Student: The target is a DUF2732 family protein, possibly just one domain of it. Its sequence is: MTSNIELRNSANTKLTYARAIINTILNSAILDNEDIENTLEAALKLIEKANDNVAQINIEVPNA

The starting binder is an antibody Fv, numbered sequentially along each chain: VH: QVQLKESGPGLVAPSQSLSITCTVSGLSLTQYPINWVRQPPGKGLEWLGMINTKGKTVYNSTLKSRLSISKDNSKSQIFLKMNSLQTIDDARYYCVRSDPYVPILDYWGQGTLVTVSA VL: QAVVTQESALTTSPGETVTLTCRSSTGAVTEINLANWVQEKPDHLFTGLIGATEIRVPGVPARFSGSLIGDKAALTITGAQTEDEAIYFCALLFKDLWVFGGGTKLTVL

This is the structural model for those sequences.
């Protein structure tokens, strides 16, 4: 029941947060390898969920 | 609902040490970093440092030699210690939550006023 | 050390759009600086609004948005309301070190 606009907005939000996570890693000197791995996994999960949102978008052309 | 509450001594004599406790509720210190920030009277904000979920700390470079941040996860408490106080350290001191993956300073405590006087 | 600069004061009216800016002495503000915006209301009530340049803290009204404009971070209030009268601080991250701006007093008349 989720509209195309809601799906797009949800995907964009997840991608924005994933980008912020990556910039956080790039701007940090205190993260160890485990922290980096866990943080990248969080970013990857957000990207996967954004892809799921995009996959649900209905691109059928309406008759009206 | 996330809450942070600072408790400190109010008055501190010059050259003495400051100890402030931040007590948190509605969040786990194993999942959220905590920052310390102060606001001198009539002035802007100054970041003091942070402690991350694993207990690693980062401090304001100009204050680093006088600061210590620690925490007790089981008591939901974060501690700020500052040595060798002078009147320039008069301020309201805040603890501030950060998002676990991105440093977003989202929830602030009410702050506790510290005055350094003889 | 970096100096972060904001307008000292701005005046707007209800329903107007107003933009506050945040500049760094070290160069252009980019996404690497993870700009935060924080609102201070009386008495000493601080609320996080925006982090990582554009990410709205949950519960913050949609009229608040963050962006980069030219070399600066920006907080835009689209359709300002009288309750938006407050002091707004930006913070920029430099290799794990936060630096706050001096704050902008926003008046809504």

Where is the site?

Tutor: It covers a helical stretch from Thr16 to Asn27, a loop from Ser28 to Asp32, and helical residues from Glu34 to Ala42. Nothing here is measured; all structures and effects on binding are computed. Binder residues carry VH or VL, and unlabelled residues are the target's. Each trial is compared with the reference, the best design so far.

Student: Would VH Y101F + VL D96N change how the binder binds?

Tutor: Yes, it is predicted to bind more weakly. In CDR-H3, VH Phe101 keeps the tyrosine's contacts with Ile21, Thr39 and Ala42. In CDR-L3, VL Asn96 loses the aspartate's hydrogen bonds to Asn27 and Ser28 and its contact with Ile30. Those losses may be the cause, but the swaps are not separated.

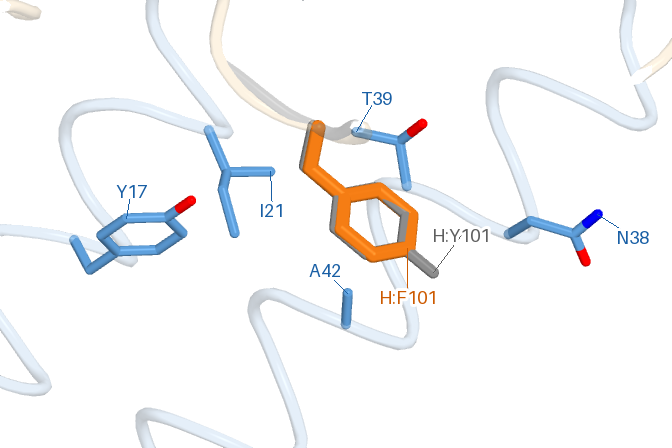
VH Y101F near Ile21, Thr39 and Ala42, with the old side chain gray, the new one orange and target residues blue. Dashes in these pictures mark polar contacts in a single prediction; a bond that most other predictions lack is treated as absent in the text.

Student: VL I32E would impair recognition. True?

Tutor: Not true; predicted recognition stays steady. In CDR-L1, VL Ile32 rests against Asn23, Leu26 and Asn27. Glutamate gives up that packing but keeps the backbone hydrogen bond to Asn27, suggesting the side chain contributes little.

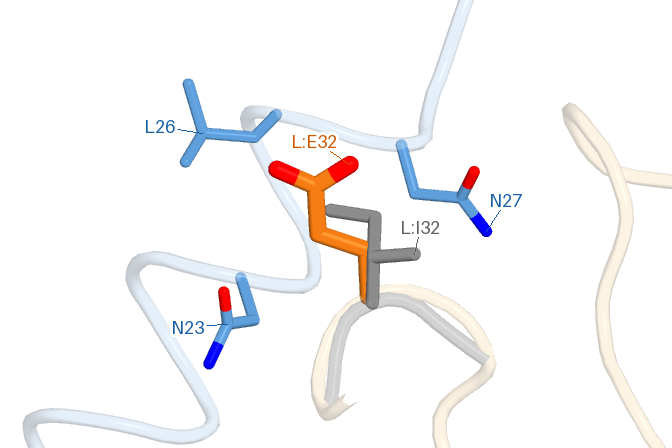
VL I32E beside Asn23, Leu26 and Asn27.

Student: Would VH P33N compromise the binder's hold?

Tutor: Unlikely; the modelled hold stays about the same. Neither residue at this CDR-H1 position makes lasting target contact. Some CDR-H3 contacts shift, with no evident net cost.

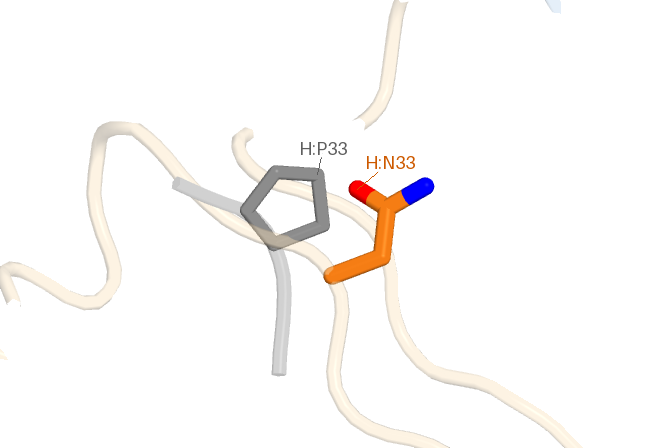
VH P33N, with no target residue close enough to draw.

Student: Would VL I32T be expected to raise or lower binding?

Tutor: Neither, most likely. Like glutamate, threonine loses the isoleucine's packing and keeps the backbone bond to Asn27, which needs no particular side chain.

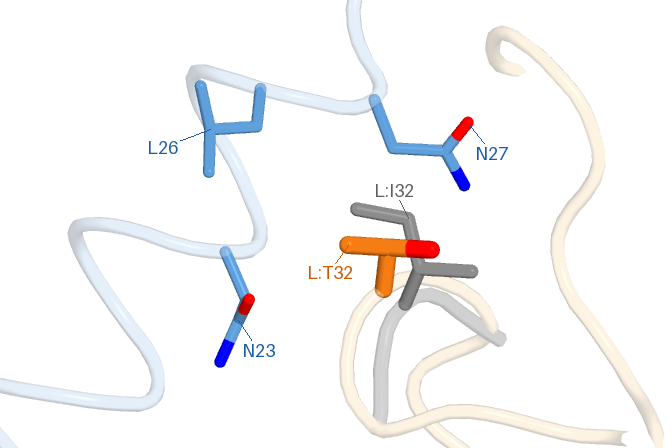
VL I32T beside Asn23, Leu26 and Asn27.

Student: Would VH V102I make the binder bind any differently?

Tutor: No, essentially no differently in the prediction. This CDR-H3 residue meets a hydrophobic patch of Tyr17, Ala20 and Ile21. Isoleucine, branched near the backbone like valine, touches the same residues, so its extra carbon seems to fit without helping.

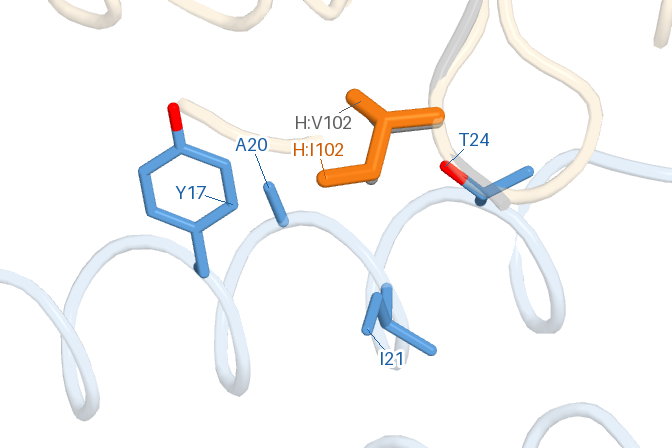
VH V102I among Tyr17, Ala20, Ile21 and Thr24.

Student: VL I55M + L93W would impair recognition. True?

Tutor: Not true; recognition is predicted to improve, and this becomes the reference. In CDR-L2, VL Met55 lies against Thr16 and Tyr17, as isoleucine does. In CDR-L3, VL Trp93 keeps the leucine's backbone bond to Asn27 and adds packing there, plus a hydrogen bond to that residue's backbone. The broad indole ring is a plausible contributor, though neither swap is isolated.

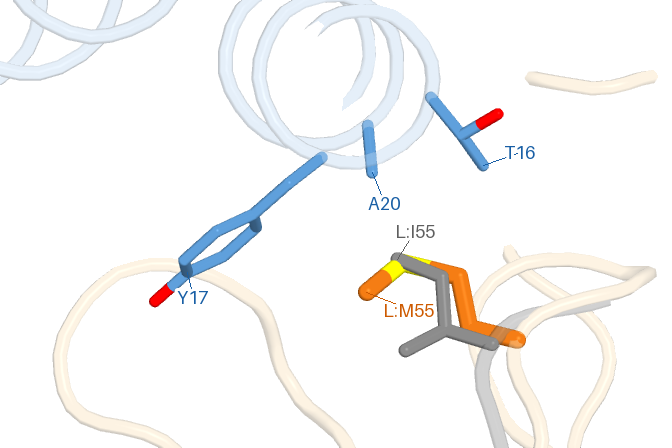
VL I55M near Thr16, Tyr17 and Ala20.

Student: Is VH Y101R likely to compromise the hold?

Tutor: Yes, the predicted hold weakens. Arginine still touches Ile21 and Ala42, but trades Thr39 for Tyr17. A flexible, charged side chain probably suits this largely nonpolar surface less well than a ring.

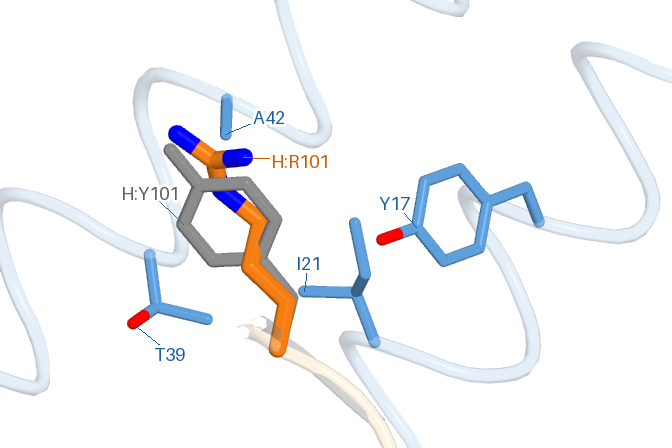
VH Y101R among Tyr17, Ile21, Thr39 and Ala42.

Student: Would VL F94Y + D96P raise or lower binding?

Tutor: Lower it sharply, by the prediction. In the reference, VL Phe94 only grazes Asn27, while VL Asp96 hydrogen-bonds to Ser28 and the backbone of Ala29 and Ile30. The variant cannot be placed reliably, so its contacts are unknown. Proline lacks the carboxylate and may distort CDR-L3, but the tyrosine could share the blame.

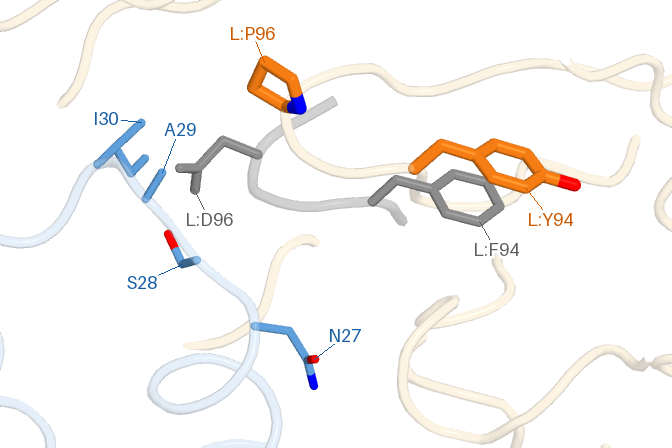
VL F94Y + D96P near Asn27, Ser28, Ala29 and Ile30.

Student: Would VH P103N leave binding any different?

Tutor: Yes, far weaker in the model. In CDR-H3, VH Pro103 sits against Thr24, which asparagine hardly reaches, and VL Asp96 loses some contact with the target's loop. Proline may also hold CDR-H3 in shape, which would help explain so large a drop.

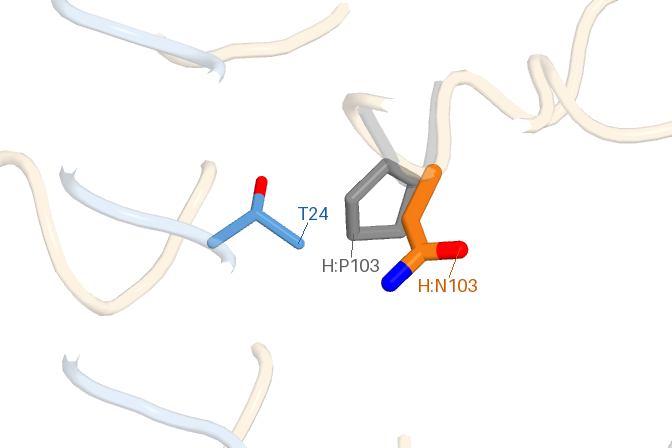
VH P103N beside Thr24.

Student: VH P100K would impair recognition. True?

Tutor: Not true; predicted recognition improves, so this is the new reference. VH Pro100, also in CDR-H3, just brushes Tyr17. Lysine has no consistent target contact, and VL Lys95 loses its backbone bond to Asn27. The contacts don't explain the gain.

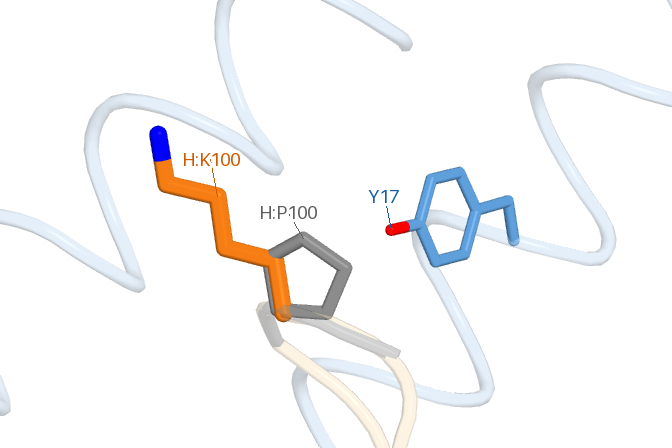
VH P100K near Tyr17.

Student: Would VH V58P compromise the hold?

Tutor: Unlikely; it is predicted to stay the same. Valine and proline both offer a small nonpolar surface to Ile30 from CDR-H2. VH Asn52 and VH Lys56 also come against Ile30, without apparent benefit.

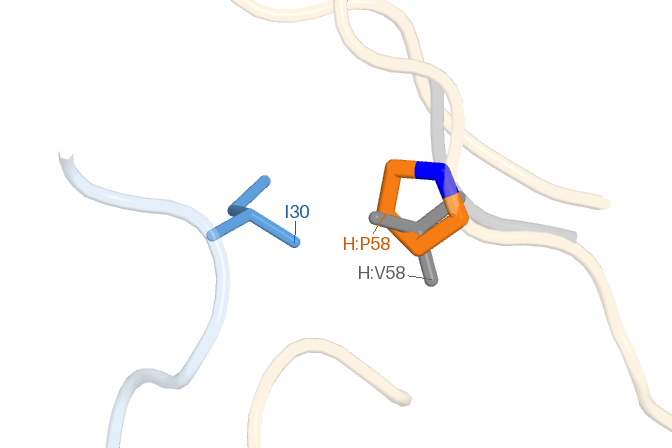
VH V58P beside Ile30.

Student: Should we expect VH V102F to raise or lower binding?

Tutor: Lower it greatly, most likely. Phenylalanine touches Tyr17 and Ala20 but loses Ile21, and farther off VH Lys54 loses its salt bridge to Asp32. Since isoleucine is tolerated, the ring is probably too bulky here and shifts the binder.

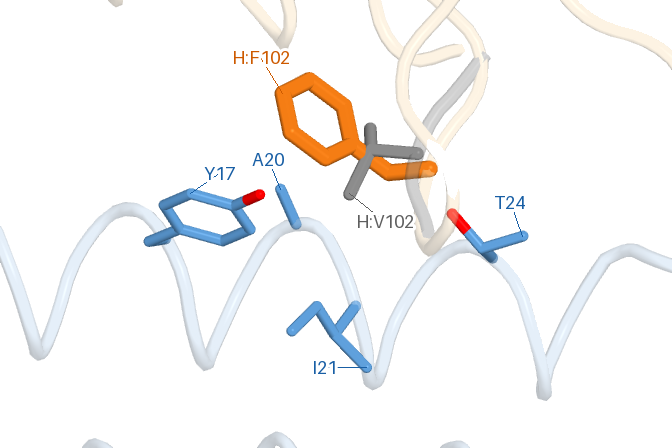
VH V102F among Tyr17, Ala20, Ile21 and Thr24.

Student: Would VL F94W change how the binder binds?

Tutor: Yes, it is predicted to bind more strongly, and it becomes the reference. Tryptophan lies against Asn27, where phenylalanine makes only glancing contact. VL Trp93 also gains Thr24, VL Leu34 gains Ala20, and VH Asn52 gains Ile30. Hydrogen bonds to Asn23, Asn27 and Ile30 disappear elsewhere, so closer packing seems to outweigh them.

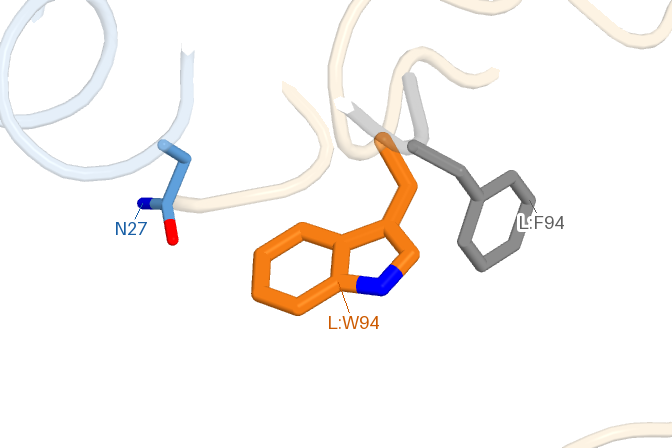
VL F94W beside Asn27.

Student: VL D96Y would impair recognition. True?

Tutor: True, and severely, in the prediction. Tyrosine touches Ala29 and Ile30 but loses the hydrogen bonds to Ser28 and the Ala29 backbone, while VH Met50 and VH Asn52 lose Ile30. This lone swap suggests the target's loop needs a compact hydrogen-bond acceptor. Even asparagine, in its earlier pairing, keeps only part of the aspartate's network.

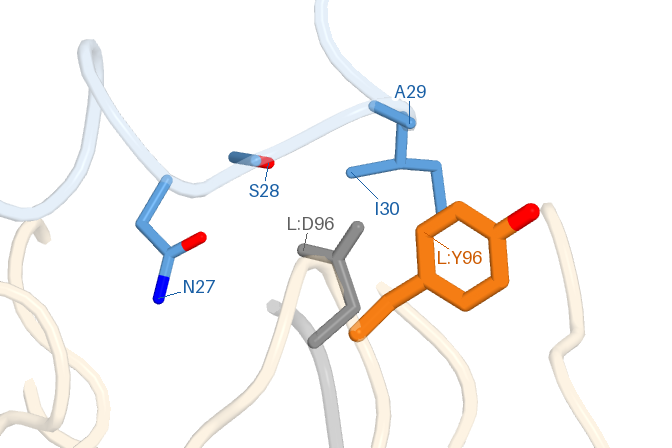
VL D96Y near Asn27, Ser28, Ala29 and Ile30.

Student: Would VH K54R + VL W93V compromise the hold?

Tutor: Yes, the model has it weakening. In CDR-H2, arginine preserves the lysine's salt bridges to Asp32, Glu34 and Asp35. Valine makes a backbone bond to Asn27 but loses the tryptophan's packing across Thr24, Asn27 and Ser28, and VL Trp94 loses Asn27 too. The missing ring is the likelier cause, though it is not isolated.

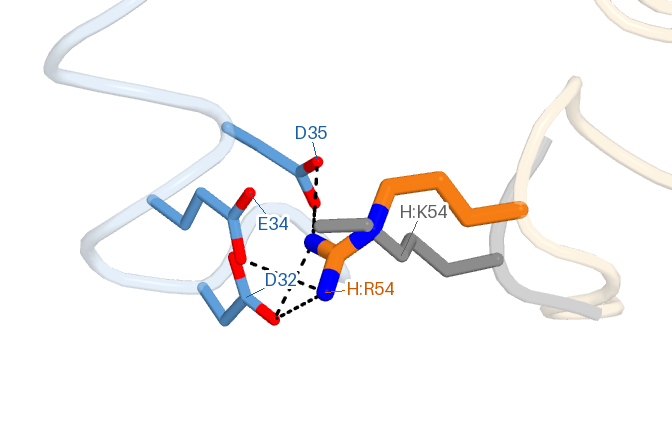
VH K54R near Asp32, Glu34 and Asp35.

Student: Would VH V102L + VL W93N raise or lower binding?

Tutor: Lower it greatly, according to the prediction. Leucine keeps Tyr17, Ala20 and Ile21, but its neighbour VH Tyr101 loses Ile21, and VH Asp99 no longer rests against Tyr17. Asparagine replaces the tryptophan's broad packing with hydrogen bonds to Asn27. Leucine's different branching, the lost ring or both could be responsible.

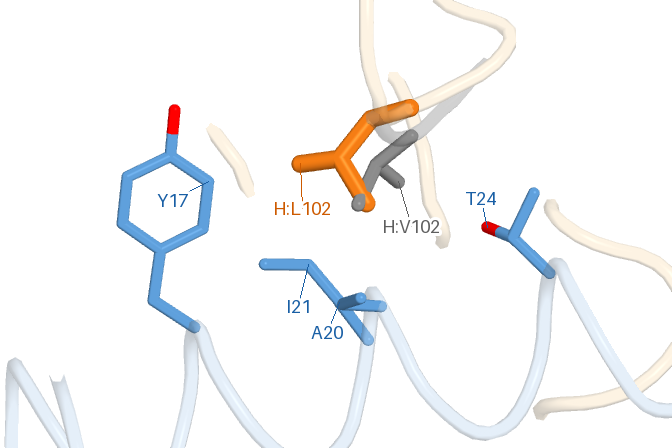
VH V102L among Tyr17, Ala20, Ile21 and Thr24.

Student: Which design is best overall?

Tutor: The one carrying VH P100K and VL I55M + L93W + F94W. It is predicted to bind far better than the start, with a confidently modelled interface: VH: QVQLKESGPGLVAPSQSLSITCTVSGLSLTQYPINWVRQPPGKGLEWLGMINTKGKTVYNSTLKSRLSISKDNSKSQIFLKMNSLQTIDDARYYCVRSDKYVPILDYWGQGTLVTVSA VL: QAVVTQESALTTSPGETVTLTCRSSTGAVTEINLANWVQEKPDHLFTGLIGATEMRVPGVPARFSGSLIGDKAALTITGAQTEDEAIYFCALWWKDLWVFGGGTKLTVL

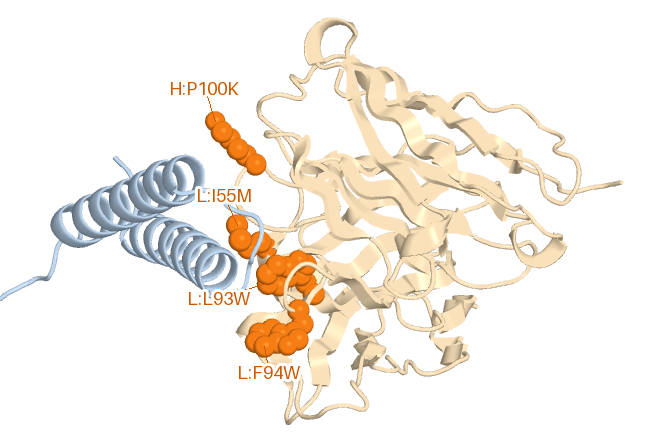
The final complex, with the target pale blue, the binder pale orange and side chains that differ from the start as orange spheres.

Student: What does this target want from a binder?

Tutor: On the hydrophobic helical surface, the predictions favor VH Tyr101 against Ile21, Thr39 and Ala42, valine or isoleucine at VH 102, and VH Pro103 against Thr24. Around Asn27 they favor large aromatic rings: VL Trp94 and, with less direct evidence, VL Trp93. The target's loop appears to need VL Asp96 for hydrogen bonding.

Positive charge at VH 54 complements Asp32, Glu34 and Asp35, though its removal is untested. VH Lys100 is favored for unclear reasons, while VL 32, VH 33 and VH 58 tolerate the swaps tried.

The predictions argue against arginine at VH 101, phenylalanine at VH 102, asparagine at VH 103, and giving up VL Asp96. Shrinking VL Trp93 also looks unfavorable, although that evidence comes only from paired swaps.